Engineer: The target is the S-protein homolog from Papaver, possibly a single domain of it.

Target sequence: MMIVSRKLKCLSLFSSMVVFAVLATECSSQRTVPLGSWDPVHVSVANDISEGVELHIHCRSKEDDLGEHTLTYGNQFDWKFRIDLFVRTLFSCNMSWTDVDGKLVRGGYAMYNAERDWYRCENQCHFSVRKDCVYGYFKAKDAFECVYRFPGKAD

Starting binder sequence: NEENEEIPVEELQEFMKRPEYKKLEKEMIKEFEKIKKKNPNLDEDKVRHAGSFFGKQLLRIFAFFKKGEISLKKAIDALRLKAKSAFKMLQ

The predicted pose of the binder on its target:
């Protein structure tokens, strides 16, 4: 059993979340804690659909409009932000492309929601847009999994 | 520069002794016990991640309060919101 695991058991399971900061500081020899330990969230959205297909993406929150972007195959759109302290932060993206058969594909997804996504990716949230789904990287699984299936796409 | 700012542990501990924080802490303990009853096989890794989220927000909110940029009431209200978010991560 690692020494880090013993410190986590020093923080009772009944109160580990509530007293995490207090008990972590009591189990540490440090007299100060750097604020830089809460880095901004970085979201990236890659166009992994297919060669020759351009992904149109428009992401926004209540306070920020990130603008319209056209991504060529293999390129990505990314942004950084700090989680808002006084309201919940949500970024939603509308996506579209013309498939190789000439059909328009459209979809909308809440690309970032801390309550849903912190466990999956914490501060580094990578997405891969493919023909059938938006895939999200799950850090603990070291794998991409489908998190949003585009309308009209089979399982 | 926020990235280079440091929080004295003793000052954070004093903040966490305030009656307003202790009331919030009691509310959080009660809510966590409810969640554990609903989820007897609750994932310990999810609990650790939710705790990490809350702890990071506690440091940020305390820094604003320490600098006088927000009131105690606003700090506690913000912490209550972050606690609700952390609990949603467990469900």
């Amino acid at each position: 059993m690692m020494i880090v695991s013993r410190k986590l058991k020093c923080l009772s399971l009944f109160s580990s979340m509530v007293v995490f900061a207090v008990l972590a500081t009591e189990c540490s020899s440090q007299r100060t804690v750097p604020l830089g330990s809460w880095d901004p969230v970085h979201v990236s959205v890659a166009n992994d659909i297919s060669e020759g297909v351009e992904l149109h993406i428009h992401c926004r929150s209540k306070e920020d409009d990130l603008g319209e972007h056209t991504l060529t195959y293999g390129n990505q759109f990314d942004w950084k932000f700090r989680i808002d302290l006084f309201v919940r932060t949500l970024f939603s993206c509308n996506m579209s492309w013309t498939d190789v058969d000439g059909k328009l594909v459209r979809g909308g997804y809440a690309m970032y929601n801390a309550e849903r996504d912190w466990y999956r990716c914490e501060n580094q949230c990578h997405f891969s847009v493919r023909k059938d789904c938006v895939y999200g990287y799950f850090k603990a699984k070291d794998a991409f999994e489908c998190v949003y299936r585009f309308p009209g796409k089979a399982d | 520069n926020e990235e280079n700012e440091e929080i004295p542990v003793e000052e954070l501990q004093e903040f966490m002794k305030r009656p307003e924080y202790k009331k919030l802490e009691k509310e959080m303990i009660k809510e966590f016990e409810k969640i554990k009853k609903k989820n007897p096989n609750l994932d310990e890794d999810k609990v650790r991640h939710a705790g990490s989220f809350f702890g990071k927000q506690l440091l940020r909110i305390f820094a604003f309060f320490k600098k006088g940029e927000i009131s105690l009431k606003k700090a506690i209200d913000a912490l209550r919101l972050k606690a609700k978010s952390a609990f949603k991560m467990l469900q």

Analyst: Every structure and binding outcome here is computed by a model rather than measured.

Engineer: What does the binder substitution S85I do in the first round?

Analyst: It scores below the starting design, which remains the reference. Binder S85, in helix 4, hydrogen bonds to target E115 and packs against it. Isoleucine has no hydroxyl to offer that carboxylate and is bulkier, either of which may explain why the model can no longer place the binder reliably.

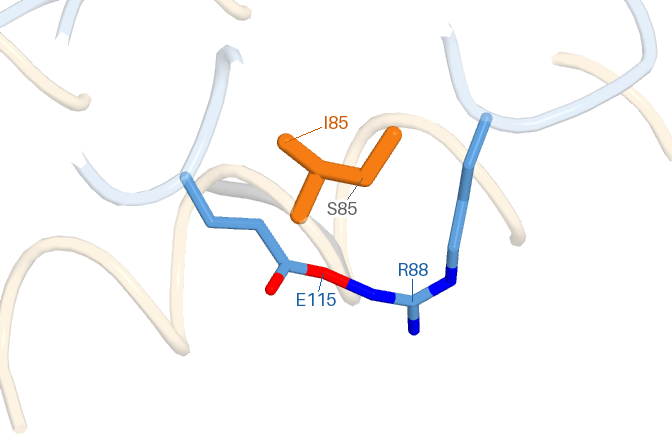
S85I is shown near target R88 and E115, with the old side chain gray, the new one orange and target residues blue. Throughout, dashed lines are the polar contacts of just the one model drawn; the discussion ignores those that don't recur across predictions.

Engineer: What about V9I+K22Q?

Analyst: The pair scores level with the reference and is not kept. In binder helix 1, V9 packs against target T25, R31 and T32. I9 packs against R31 and V33 and retains the backbone hydrogen bond to R31, so the larger side chain seems only to redistribute the packing. Binder position 22, in helix 2, has no lasting target contact with either residue.

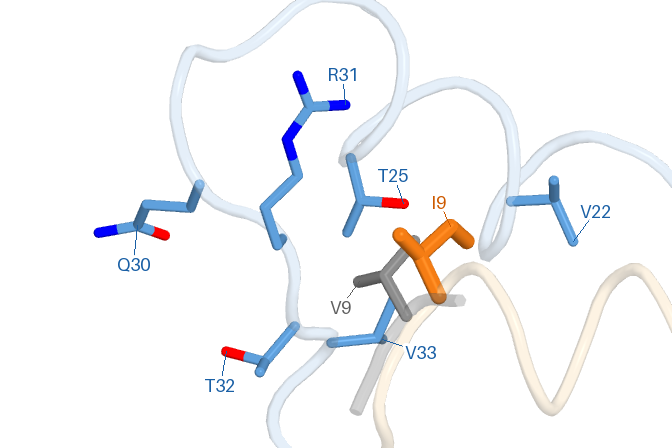
V9I is shown with target V22, T25 and Q30 through V33.

Engineer: How does K56R fare?

Analyst: It makes no appreciable difference, so K56 stays. In binder helix 3, lysine and arginine both lay a long side chain against target W38 and W118. Arginine adds a hydrogen bond to the target S37 backbone, and binder F53 picks up target A114, but these extra contacts bring no predicted benefit.

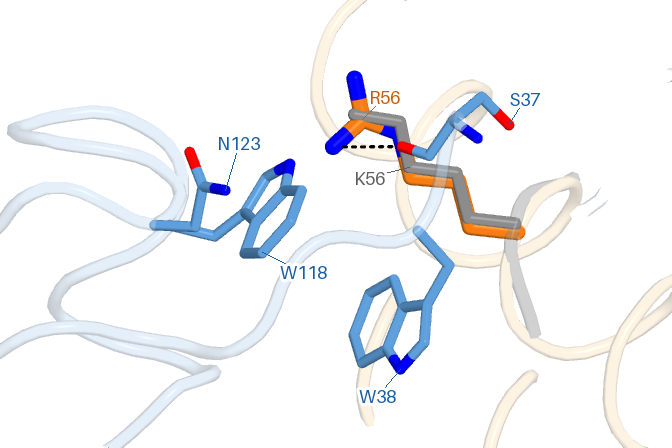
K56R is shown with target S37, W38, W118 and N123.

Engineer: And L59V+S85R?

Analyst: That combination is computed to be strongly unfavorable, and the reference stands. No dependable binding arrangement emerges. Valine shortens binder L59, which reaches target V33 from helix 3, while arginine replaces the small serine at target E115. An opposite charge sounds attractive there, but arginine may simply not fit. The two effects cannot be separated.

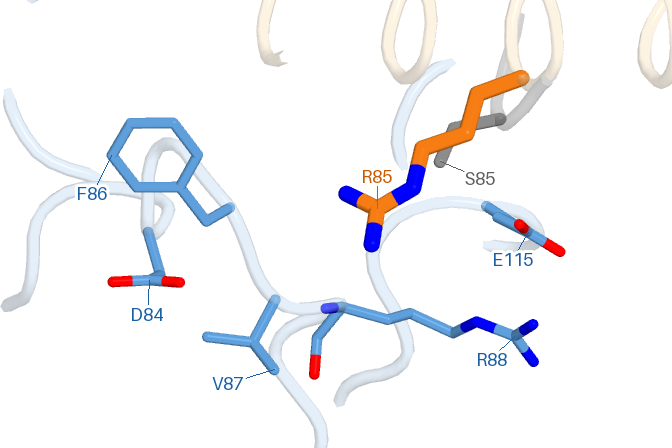
S85R is shown with target D84, F86, V87, R88 and E115.

Engineer: What comes of E6M+V47N+A78L?

Analyst: It scores far below the reference and is dropped. In the binder, E6 in strand 1 hydrogen bonds to target T32, V47 in helix 3 grazes target S16, and A78 in helix 4 sits against target F86. The variant's placement is too uncertain to give new contacts. Leucine might crowd F86, or asparagine might weaken the helix, but neither is tested alone.

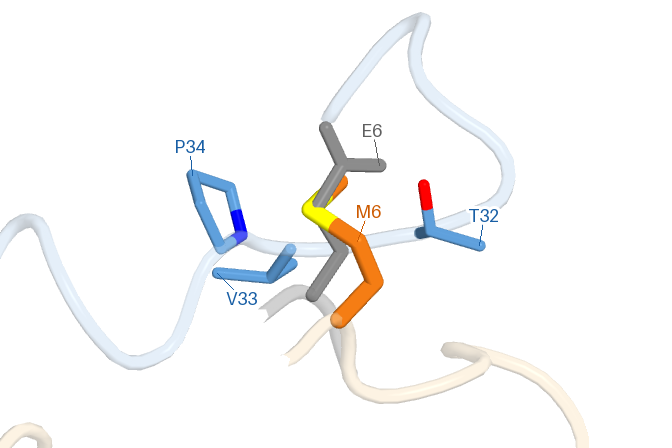
E6M is shown with target T32, V33 and P34.

Engineer: Where does S52V+K84E land?

Analyst: Above the reference, and this design takes its place. In binder helix 4, K84 only brushes the similarly charged target R88, whereas E84 forms a salt bridge with it. In helix 3, S52 is at the fringe of target F20 and W118, and V52 just reaches F20. The charge reversal is the more visible explanation, though valine may also contribute.

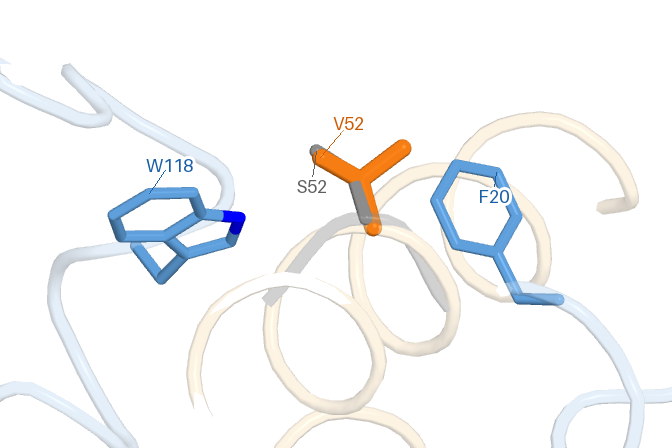
S52V is shown with target F20 and W118.

Engineer: What is the prediction for I7Y+L59A?

Analyst: The pair is computed to be unfavorable, so neither is kept. In binder strand 1, Y7 preserves the backbone hydrogen bond to target V33 and packs against V33 and L35. A59, however, all but loses the leucine's contact with V33. Binder A63 gains target L35, while binder Q57 leaves target W38. Tyrosine may be unable to make up for the missing leucine.

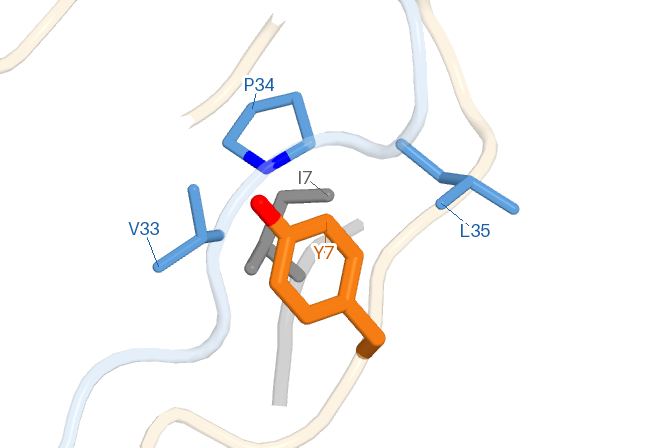
I7Y is shown with target V33, P34 and L35.

Engineer: How about E6L+E10D+Q57M?

Analyst: This set scores above the reference and is carried forward. Binder L6 gives up the glutamate's hydrogen bond to target T32 but still packs against T32 and P34. In helix 3, M57 rests against target W38, as Q57 does. D10, in helix 1, stays clear of the target, like E10. Nonpolar side chains plausibly suit the proline and tryptophan rings better, although no single substitution can be credited.

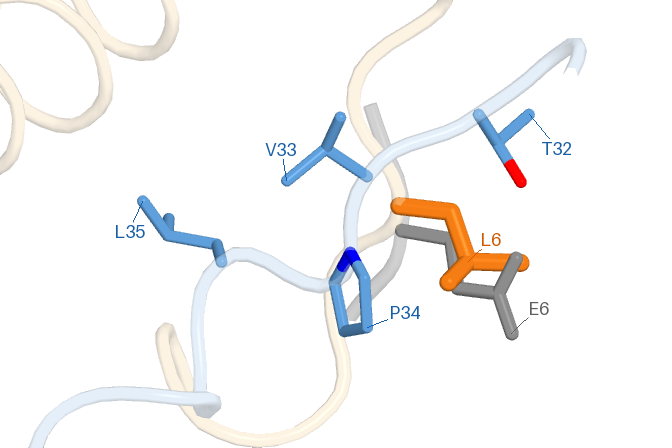
E6L is shown with target T32 through L35.

Engineer: What happens with Q13K+F53L?

Analyst: It falls below the reference and is set aside. Binder F53, in helix 3, spans target I83 and W118, whereas L53 touches W38 and W118. In helix 1, K13 trades the glutamine's contact with target E26 for packing and a hydrogen bond to the backbone at T25. The binder shifts, losing the salt bridge from its E2 to target R82 and the hydrogen bond from its R60 to the target I83 backbone. The aromatic ring may help hold the original seating.

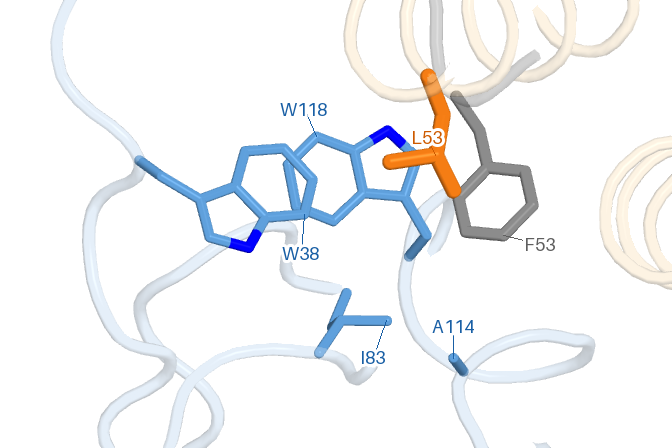
F53L is shown with target W38, I83, A114 and W118.

Engineer: And E2R+M89V?

Analyst: These are computed to be unfavorable together, and the reference holds. Arginine in the binder's opening loop removes the E2 salt bridge to target R82. In helix 4, M89 lies against target E115 and W118, while the shorter V89 meets W118 and Y119. The binder moves, and its D45 and H49 lose their hydrogen bonds to target W118, Y119 and E122. Either substitution could be responsible.

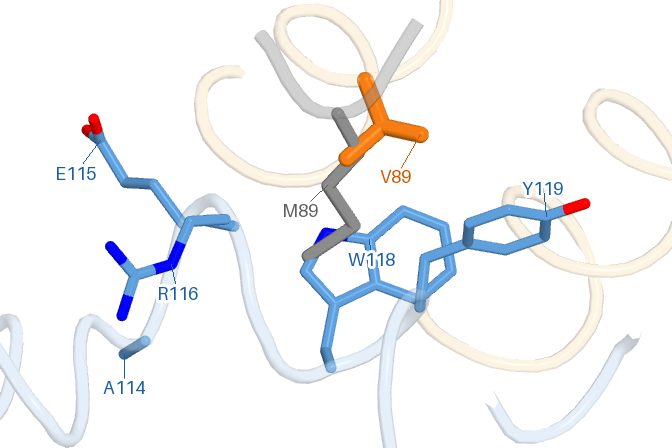
M89V is shown with target A114, E115, R116, W118 and Y119.

Engineer: What does F32Y+F64H+A78E give?

Analyst: A score far below the reference, so it goes no further. The model finds no trustworthy complex. Binder F32, in helix 2, has no regular target contact, but F64 in helix 3 packs against target L85, and A78 against target F86. Bringing histidine and a charged glutamate to this greasy target loop is a likely cost, though a folding effect from tyrosine is also possible.

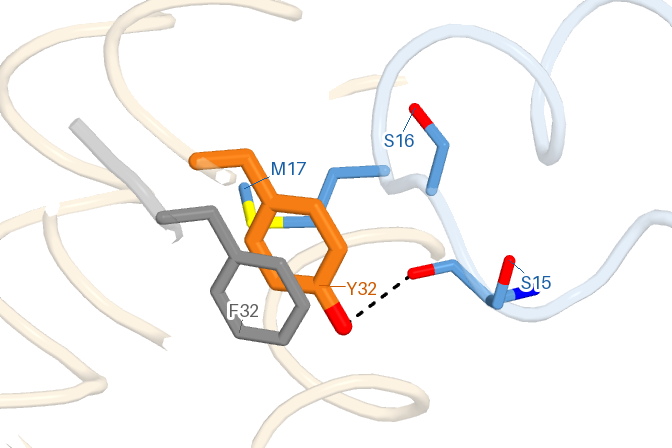
F32Y is shown with target S15, S16 and M17.

Engineer: How does E5L+K82T+S85N compare?

Analyst: It is computed to be highly unfavorable and is discarded. Binder E5, in the opening loop, pairs its backbone with target L35. Binder K82, in helix 4, hydrogen bonds to the backbone of target D84 and V87, a reach threonine probably lacks. Asparagine is polar but larger than the serine at target E115. With the complex unresolved, the cause stays open, yet this is another loss involving binder S85.

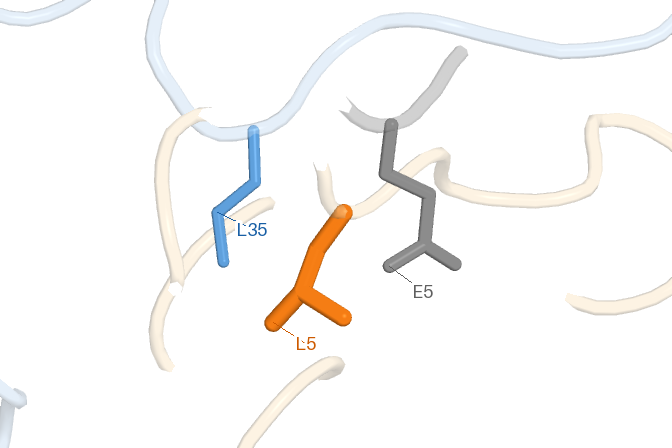
E5L is shown with target L35.

Engineer: What does V9I do by itself?

Analyst: It ties with the reference, and valine stays. Binder I9 keeps the backbone hydrogen bond to target R31 and the packing against R31 and T32, exchanging E26 for T25 and V33. The site appears to accept an extra carbon without rewarding it.

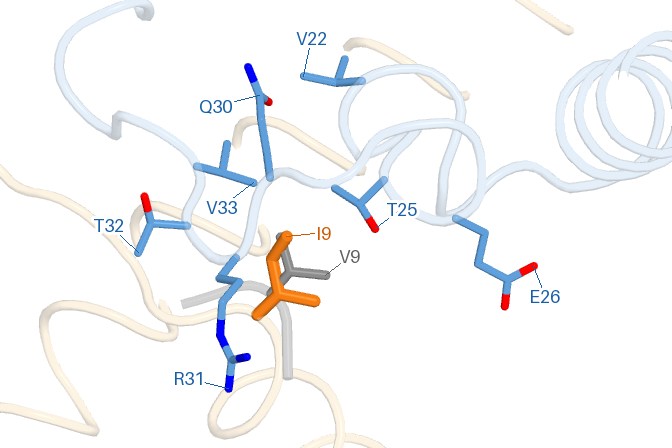
V9I is shown with target V22, T25, E26 and Q30 through V33.

Engineer: And L6I+L81F?

Analyst: The score is essentially unchanged, so the reference remains. Binder I6 keeps target T32 but loses P34. In helix 4, F81 covers target F86, V87 and R88 just as leucine does, suggesting that either large hydrophobic residue serves. Binder F87 gains target M17, while hydrogen bonds from binder H49 to target E122 and from binder K82 to target V87 disappear. Opposing effects could be cancelling.

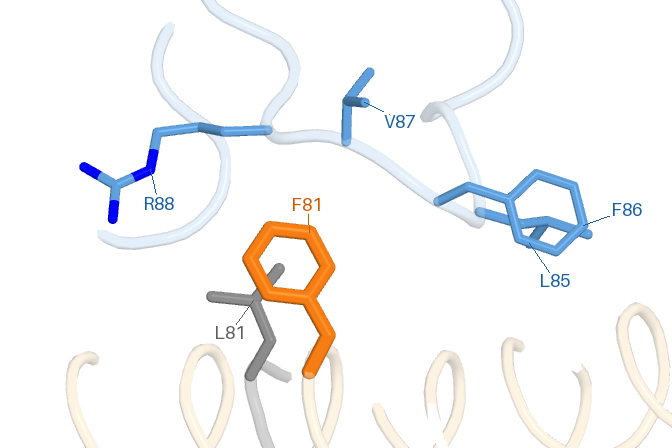
L81F is shown with target L85 through R88.

Engineer: What is the result for V9L+F53N?

Analyst: It scores well below the reference, a large drop, and is not adopted. Binder L9 makes the same contacts as the tolerated isoleucine, which points suspicion at position 53. N53 hydrogen bonds to target W118 but, like L53, loses I83. The binder shifts, breaking its links from E2 to target R82, D45 to target Y119 and H49 to target W118. A small polar group seems a poor replacement for the ring.

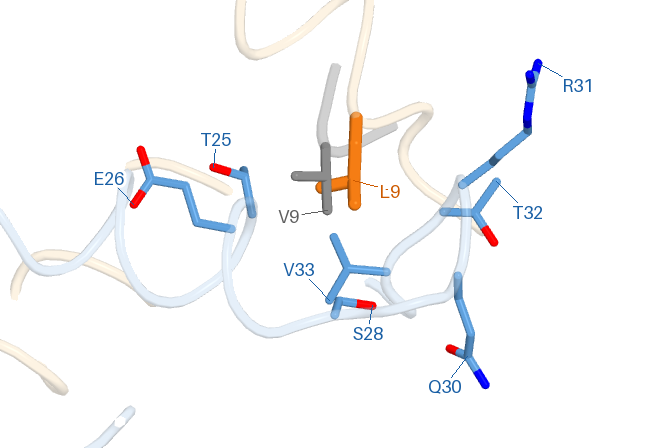
V9L is shown with target T25, E26, S28 and Q30 through V33.

Engineer: How does F64M turn out?

Analyst: It is computed to be favorable and becomes the reference. Binder F64 packs against target L85, while M64 packs against the neighboring F86. Being the only substitution, it earns the credit. Methionine remains hydrophobic, and its flexibility may let it follow this loop more closely than a rigid ring can.

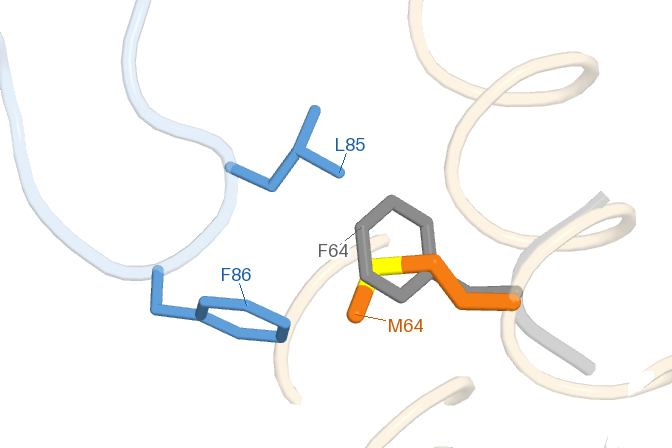
F64M is shown with target L85 and F86.

Engineer: What about I7V+H49F+L81E?

Analyst: That design scores far below the reference and is not retained. Binder E81 loses the leucine's packing against target F86, V87 and R88 and sits near the likewise negative target E115, plausibly the main cost. Binder V7 keeps its backbone bond to target V33 but loses L35. In helix 3, F49 preserves the histidine's contacts and adds packing against target W118. The binder's E2 salt bridge, D45 hydrogen bond and L59 packing also vanish.

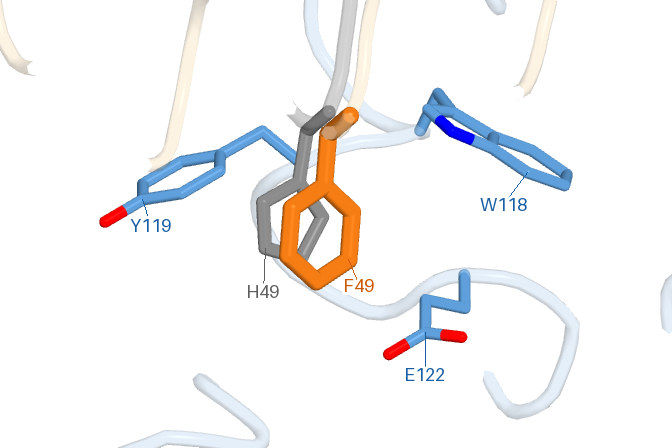
H49F is shown with target W118, Y119 and E122.

Engineer: Which design is best overall?

Analyst: The one carrying E6L+E10D+S52V+Q57M+F64M+K84E. It scores far above the start, with a confidently predicted interface.

Final binder sequence: NEENELIPVDELQEFMKRPEYKKLEKEMIKEFEKIKKKNPNLDEDKVRHAGVFFGKMLLRIFAMFKKGEISLKKAIDALRLKAESAFKMLQ

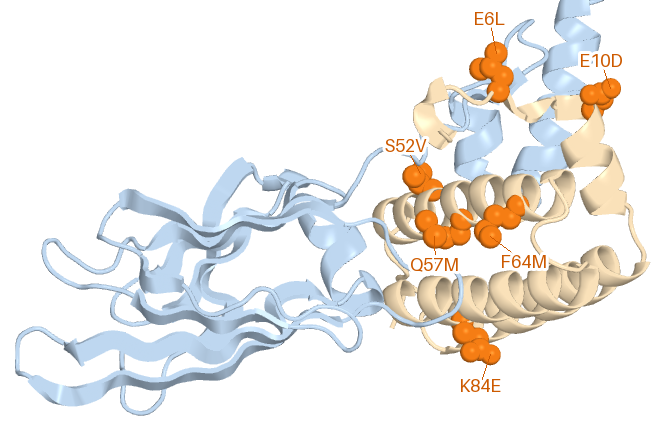
The final complex is shown with the target pale blue, the binder pale orange and side chains that differ from the start as orange spheres.

Engineer: So what does this target want from a binder?

Analyst: The predictions favor hydrophobic cover for the target loop around L85 and F86: methionine at binder position 64, alanine at 78, and leucine or phenylalanine at 81. Around it, they favor binder E84 facing target R88, binder E2 facing target R82, and binder K82 reaching the loop's backbone.

At the target helix bearing E115, W118 and Y119, the preferred binder has a small hydroxyl in S85, an aromatic ring in F53, a long basic side chain at 56, and M89, with D45 and H49 providing hydrogen bonds. Along target R31 to L35, it pairs its backbone through positions 5, 7 and 9, backed by aliphatic side chains at 6, 7, 9 and 59.

The predictions argue against enlarging binder S85, shrinking F53 or L59, and placing glutamate at 78 or 81. Only the S85 warning rests on a lone substitution, and the rest are inferred from combinations.